# Substitutions in a minibinder against an IFT81 protein

The target was the IFT81 calponin homology domain-containing protein from ants (Formicidae).

Target sequence: MSENVKFIVTEINKLLGRNYNLIGFNALSPEDLLQILCNVLMKIQQQDDANARLDSPEEISIYILTTLRILNYQPDVDPITFRQGLVRGEIEIIHPILTWLLTHIDVVRKRAYLSRFLVKVTFRI

Starting binder: SEEEVEAQLRAMSRAQLERLLAAEKELLENERAHLASIPPEDTKRYKFTVSYIAFIEAMIARIEELLAEQ

Predicted starting complex, target first:
Amino acid sequence: MSENVKFIVTEINKLLGRNYNLIGFNALSPEDLLQILCNVLMKIQQQDDANARLDSPEEISIYILTTLRILNYQPDVDPITFRQGLVRGEIEIIHPILTWLLTHIDVVRKRAYLSRFLVKVTFRI
Amino acid sequence: SEEEVEAQLRAMSRAQLERLLAAEKELLENERAHLASIPPEDTKRYKFTVSYIAFIEAMIARIEELLAEQ
Repeated sequence: MSENVKFIVTEINKLLGRNYNLIGFNALSPEDLLQILCNVLMKIQQQDDANARLDSPEEISIYILTTLRILNYQPDVDPITFRQGLVRGEIEIIHPILTWLLTHIDVVRKRAYLSRFLVKVTFRI
Repeated sequence: SEEEVEAQLRAMSRAQLERLLAAEKELLENERAHLASIPPEDTKRYKFTVSYIAFIEAMIARIEELLAEQ
């Protein structure tokens, strides 16, 4: 398989405190893989894991889509195809997202932080 | 497919549909803001975003119809 999947596993284990090997990661179900992506995004945003409140792939996928827009991720496919691939937990949709996030983790963390700050400033509390 | 999406929506409880509706509306606002940020020369991204906004609007309308049936 590719060095890309080895990179993903190494960085996922660091970020989420997991202990996957390559075989175990490749055996994840589509639903597990989608949940991993959700957990990565929550970690980047420094949020508690709220997986119990998101009951369906559709709800998880909308959270991911909203967050990726804030982070300025640009998929190579049309957005309707992209959204359906997320809902289905497709490797060809999810692995590029994980690679992008993990490759650019420091920049992505800064953008996540600034988006929270800018939203608070613009609310005129 | 449209049939798969319809079946998923009909399987949801009222509470699930209400949460999804709120999430879809937030996504719509983010996509509208994104559309405004697309450089004028990027016609491919512009067209894709317009189509996607229409798709999200149709989802919102369908969810609202299902909530009204309950």

All structures and binding outcomes here came from computation, not measurement.

## S51E

The S51E substitution was predicted to weaken target recognition severely. Binder S51, in helix 3, had made no lasting contact, and with glutamate there the binder could not be placed reliably on the target. No specific contact explained the loss, and serine stayed.

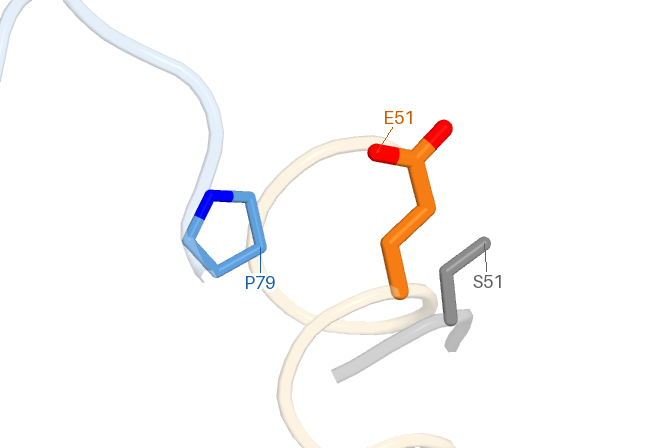
S51E near target P79, with the old side chain gray, the new one orange and target residues blue. Each close-up shows one of several predicted models, with close polar atoms joined by dashes; some don't hold up in repeat predictions, and the text doesn't count them.

## L27F

With L27F in place, predicted binding fell sharply. Binder L27, in helix 2, had rested against target L65, whereas the variant had no dependable binding mode. The rigid ring may have been hard to accommodate in the starting interface. Leucine was retained.

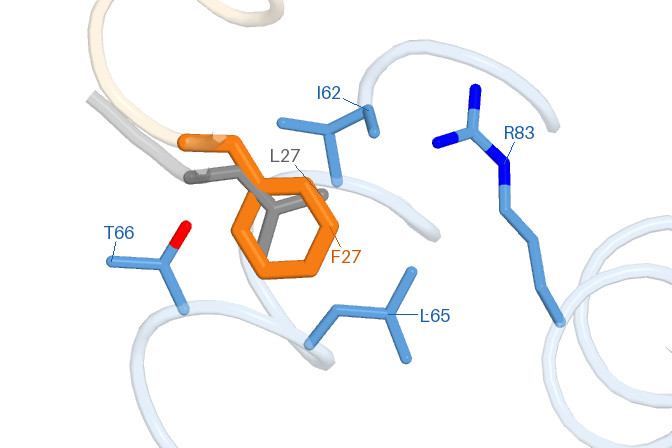
L27F among target I62, L65, T66 and R83.

## F48L

The binder carrying F48L was predicted to perform far below the starting design. Binder F48, in helix 3, had lain against target D78 and P79; leucine yielded no convincing complex. A branched side chain probably could not replace the ring's broad, flat surface, and the substitution was dropped.

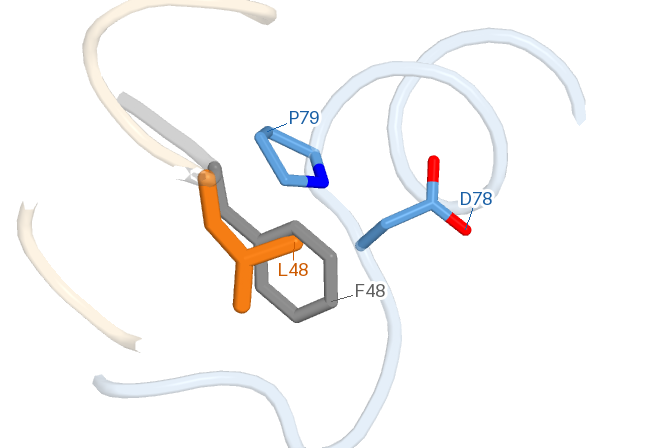
F48L overlaid on the earlier pose, beside target D78 and P79.

## F48W

Recognition was expected to improve with F48W. Tryptophan kept the contacts with target D78 and P79, reached P75 and F82, and donated a hydrogen bond to the backbone of V77. Binder E24 also gained contact with target I62. The larger ring system plausibly helped by covering more of the target's loop and adjoining helix. This variant became the best design so far.

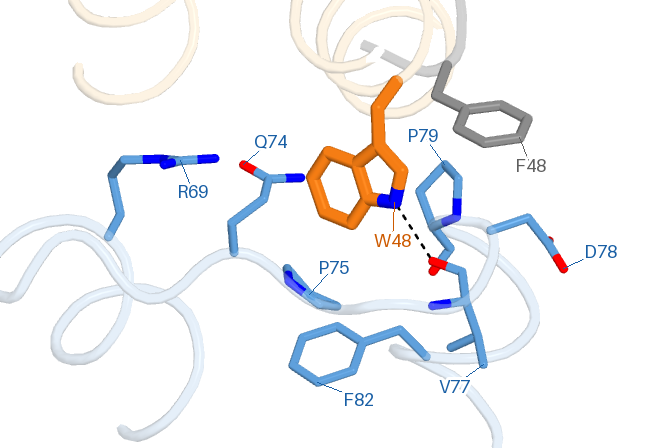
F48W with target P75, V77, D78, P79 and F82.

## E31K

With E31K, computed binding dropped steeply. Binder E31, in helix 2, had lain against target R69 and formed a salt bridge with it. Lysine instead hydrogen-bonded to target Q46, and the binder sat differently. Reversing the charge likely turned attraction to the arginine into repulsion, and glutamate stayed.

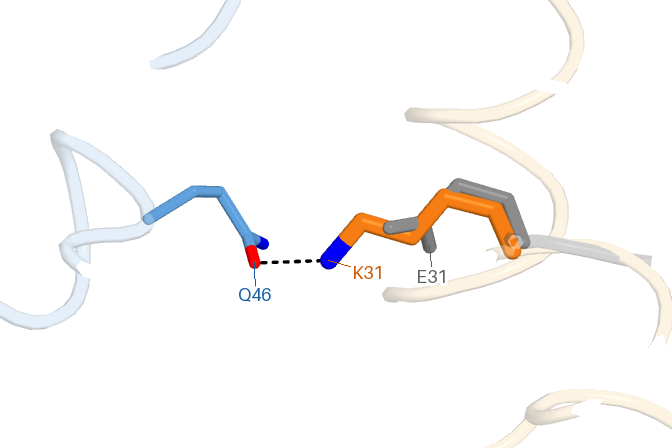
E31K near target Q46, with the old binder overlaid on the new pose.

## L27F, revisited

Carrying L27F alongside W48, the binder roughly matched the best design so far in predicted binding. Phenylalanine touched target I62 and L65, as leucine had. Binder R45 and Y52 gained hydrogen bonds to target N72 and R83, respectively, and binder W48 reached target Q74. However, binder M12 left target E58, and binder R19 lost its salt bridges to target D55 and E59.

These shifts may have cancelled out. L27F was not kept, but its differing outcomes suggested that a substitution's effect depended on the rest of the binder.

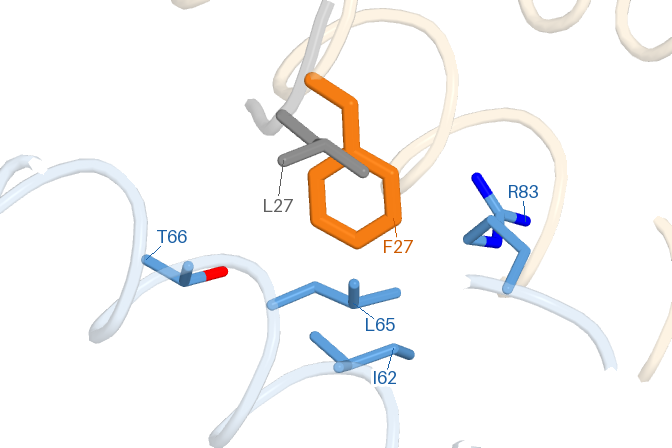
L27F beside target I62, L65, T66 and R83.

## W48F+Y52L

Making W48F+Y52L in helix 3 was predicted to improve recognition. The restored phenylalanine lost the hydrogen bond to target V77 but still covered P75, D78, P79 and F82. Binder L52 touched target P79, as tyrosine had. Binder K44 gained contact with target Q74, and binder R45 and T49 formed hydrogen bonds to target N72 and R69, respectively, although binder E31 lost its packing against that arginine.

The smaller leucine may have let the helix settle more favorably, but neither substitution was tested alone on this background. Both were carried forward.

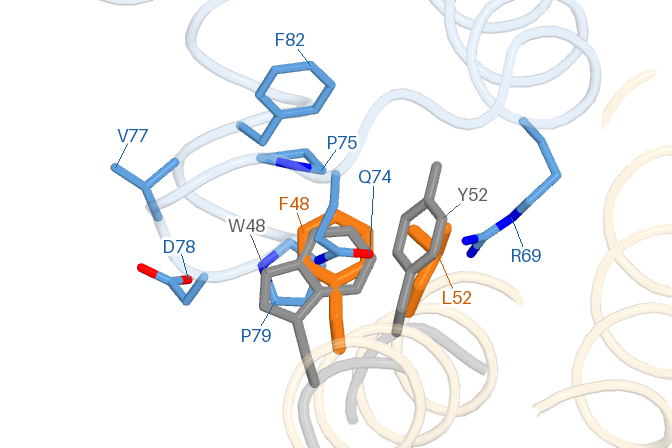
W48F+Y52L with target R69, Q74, P75, V77, D78, P79 and F82.

## Q8R

With Q8R in helix 1, modelled binding rose. Glutamine had hydrogen-bonded to target Q84; arginine instead formed a salt bridge with target E58 and leaned on V87. Binder L20 also met target E58. Arginine probably suited this spot because its long side chain offered both a positive tip and a packing surface. The variant became the best design so far.

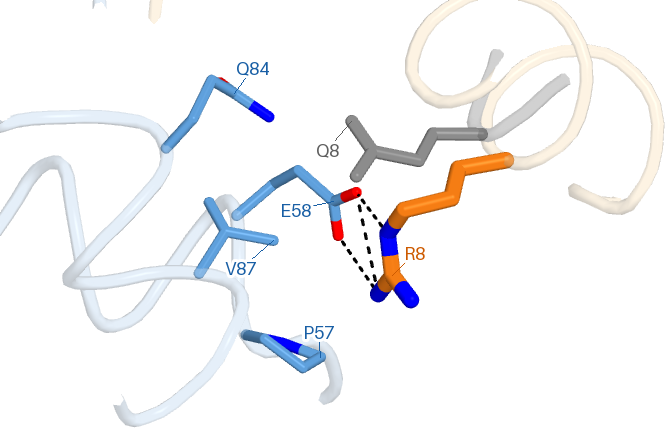
Q8R among target P57, E58, Q84 and V87.

## K44R+F48M

The binder bearing K44R+F48M fell far short of the best design so far in predicted binding. Binder K44 had touched target Q74 and paired with D76, while binder F48 had covered the patch around target P79. The variant found no reliable placement and was discarded. Losing the aromatic ring was a plausible cause, echoing F48L, though K44R could have contributed.

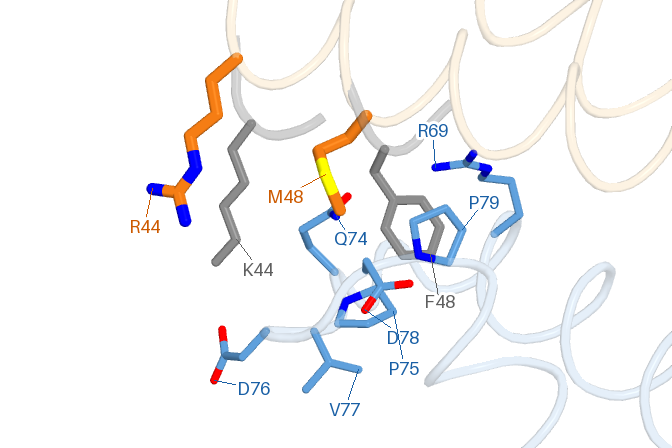
K44R+F48M overlaid on the earlier pose, near target Q74, P75, D76, D78 and P79.

## R19N+M59Q

Recognition was expected to deteriorate greatly with R19N+M59Q. Binder R19, in helix 2, had formed salt bridges with target D55 and E59, but the short, neutral asparagine only grazed E59. Binder position 59 hardly reached target R83 with either side chain. Binder E4 also lost its salt bridge to target R88, and binder R8 shifted from target V87 to P57. Lost charge pairing seemed the likeliest cause, although the substitutions were not separated. Neither was kept.

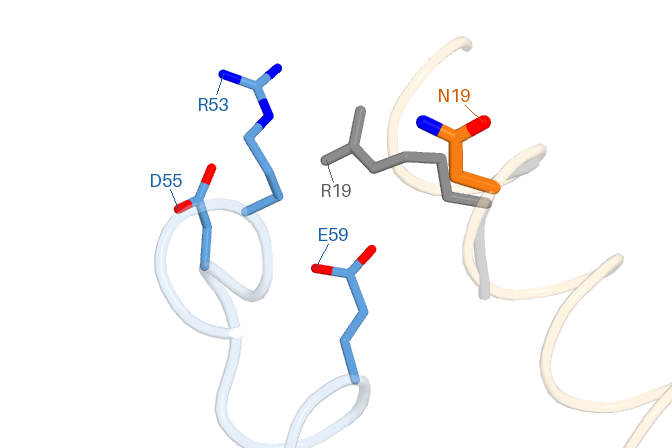
R19N near target R53, D55 and E59.

## E24Y

With E24Y in helix 2, predicted binding fell heavily. Tyrosine preserved the contact with target I62 but replaced the salt bridge to target R83 with a hydrogen bond. Binder H34 also lost its hydrogen bond to target R69. New contacts, from binder L27 to target T66 and from binder F48 and L52 to target R69, apparently could not compensate. Glutamate stayed.

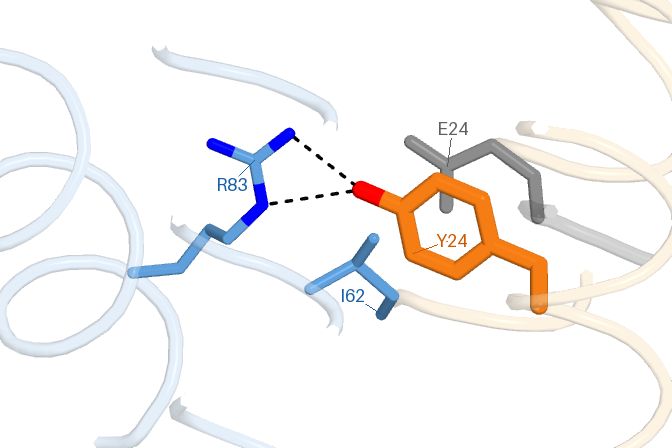
E24Y beside target I62 and R83.

## R8E+L52R

The R8E+L52R variant was computed to bind far less well than the best design so far. Binder R8 had engaged target E58 and V87, and binder L52 had touched target P79; afterward, no credible complex emerged. Glutamate may have repelled target E58, while arginine may have brought unwelcome positive charge near target R69. Either could have been responsible, and both were dropped.

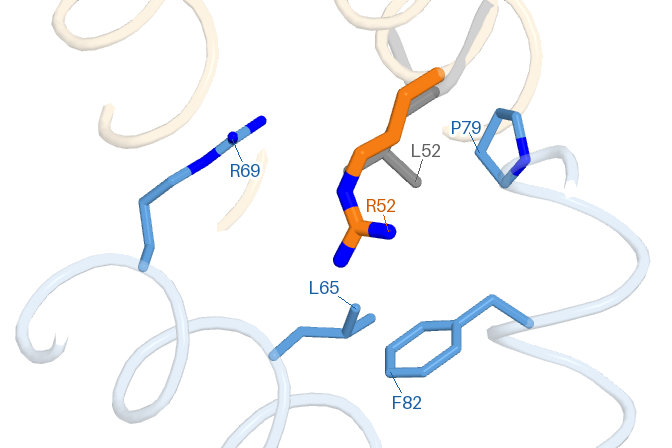
L52R overlaid on the earlier pose, among target L65, R69, P79 and F82.

## A23L

A23L was predicted to leave recognition essentially unaltered. Binder A23, in helix 2, had touched target I62. Leucine added contact with target E59, and binder E4 gained packing against target R88. There appeared to be room for a larger side chain but little reward, and alanine remained.

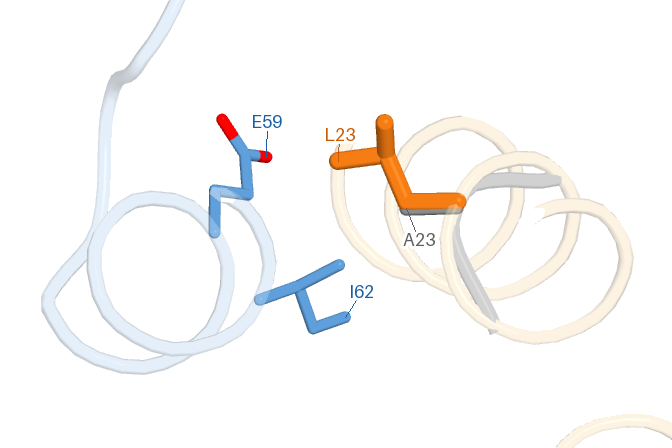
A23L beside target E59 and I62.

## K44H+F55Y

With K44H+F55Y in helix 3, modelled binding stayed about level. Histidine still touched target Q74 but traded the salt bridge with D76 for a hydrogen bond to the backbone of P75. Tyrosine lay against target I80 and R83, as phenylalanine had. Preserved packing may have explained the tolerance. The pair was not adopted.

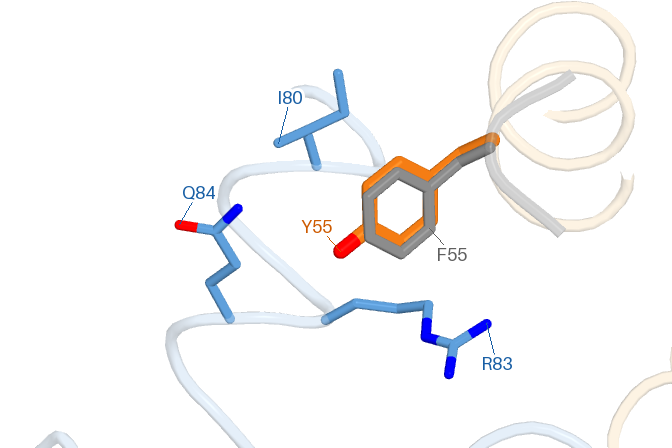
F55Y with target I80, R83 and Q84.

## R8Y

The binder carrying R8Y trailed the best design so far by a wide predicted margin. Tyrosine touched target E58 but lacked both the salt bridge and the contact with target V87. Bulk alone seemed a poor replacement for charge and flexible reach, and arginine stayed.

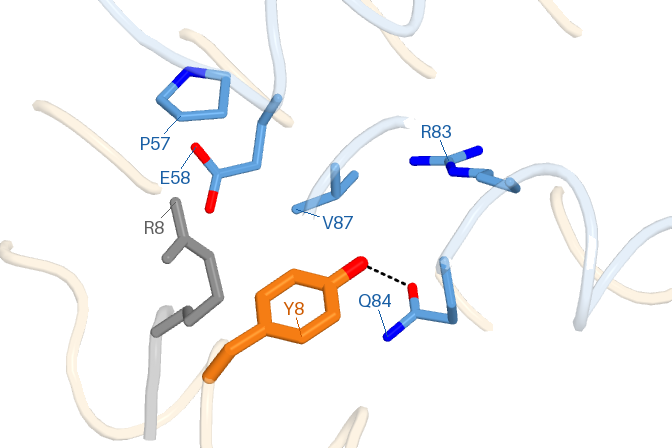
R8Y among target P57, E58, R83, Q84 and V87.

## E24I

Recognition was expected to worsen drastically with E24I. Glutamate had touched target I62 and paired with R83, whereas isoleucine left the binder without a trustworthy placement. Together with E24Y, this suggested that hydrophobic contact could not replace the negative charge. The substitution was discarded.

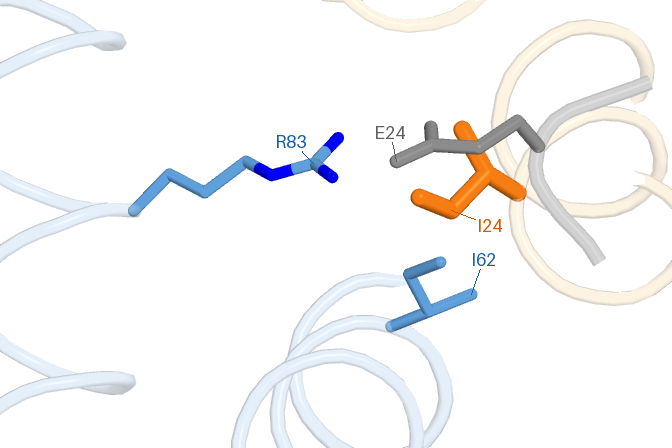
E24I overlaid on the earlier pose, near target I62 and R83.

## R45K

With R45K in helix 3, predicted binding held roughly steady. Lysine kept the hydrogen bond to target N72 and lost the contact with Q74, but it also avoided the close approach to positively charged target R69. Less packing and less repulsion may have balanced out. Arginine was retained.

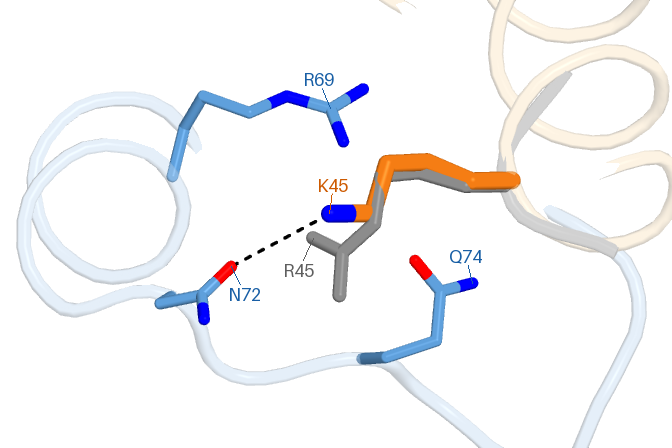
R45K near target R69, N72 and Q74.

## The design carrying Q8R+Y52L

The best design overall differed from the start by Q8R+Y52L, since position 48 had returned to phenylalanine. It was predicted to bind far better than the starting binder, with a confidently modelled interface.

Final binder: SEEEVEARLRAMSRAQLERLLAAEKELLENERAHLASIPPEDTKRYKFTVSLIAFIEAMIARIEELLAEQ

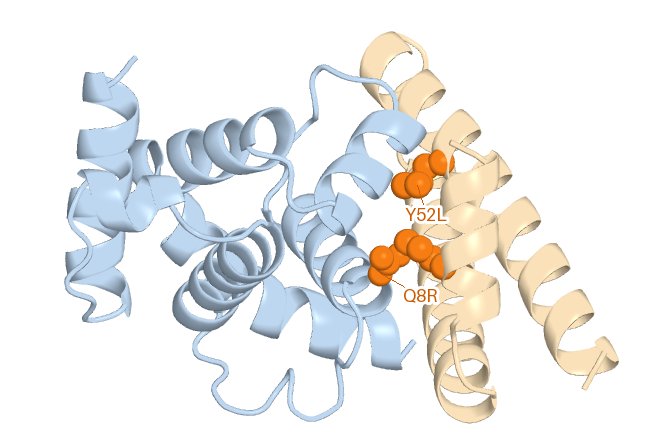
The whole final complex, with the target pale blue, the binder pale orange and the Q8R and Y52L side chains as orange spheres.

## What this target wanted from a binder

The predictions favored an aromatic ring at binder position 48, against target P75, D78, P79 and F82, with phenylalanine accompanied by L52 faring best. Further packing came from binder A23 and L27 on target I62, and from a ring at binder position 55 on target I80 and R83.

Around these contacts, they favored complementary charges: arginines at binder positions 8 and 19 facing target D55, E58 and E59, and glutamates at binder positions 24 and 31 facing target R83 and R69, respectively. Binder positions 23, 44, 45 and 55 tolerated the alternatives tried without predicted gain. The predictions argued against removing or reversing the charges at binder positions 8, 19, 24 and 31, giving up the ring at 48, or placing glutamate at 51.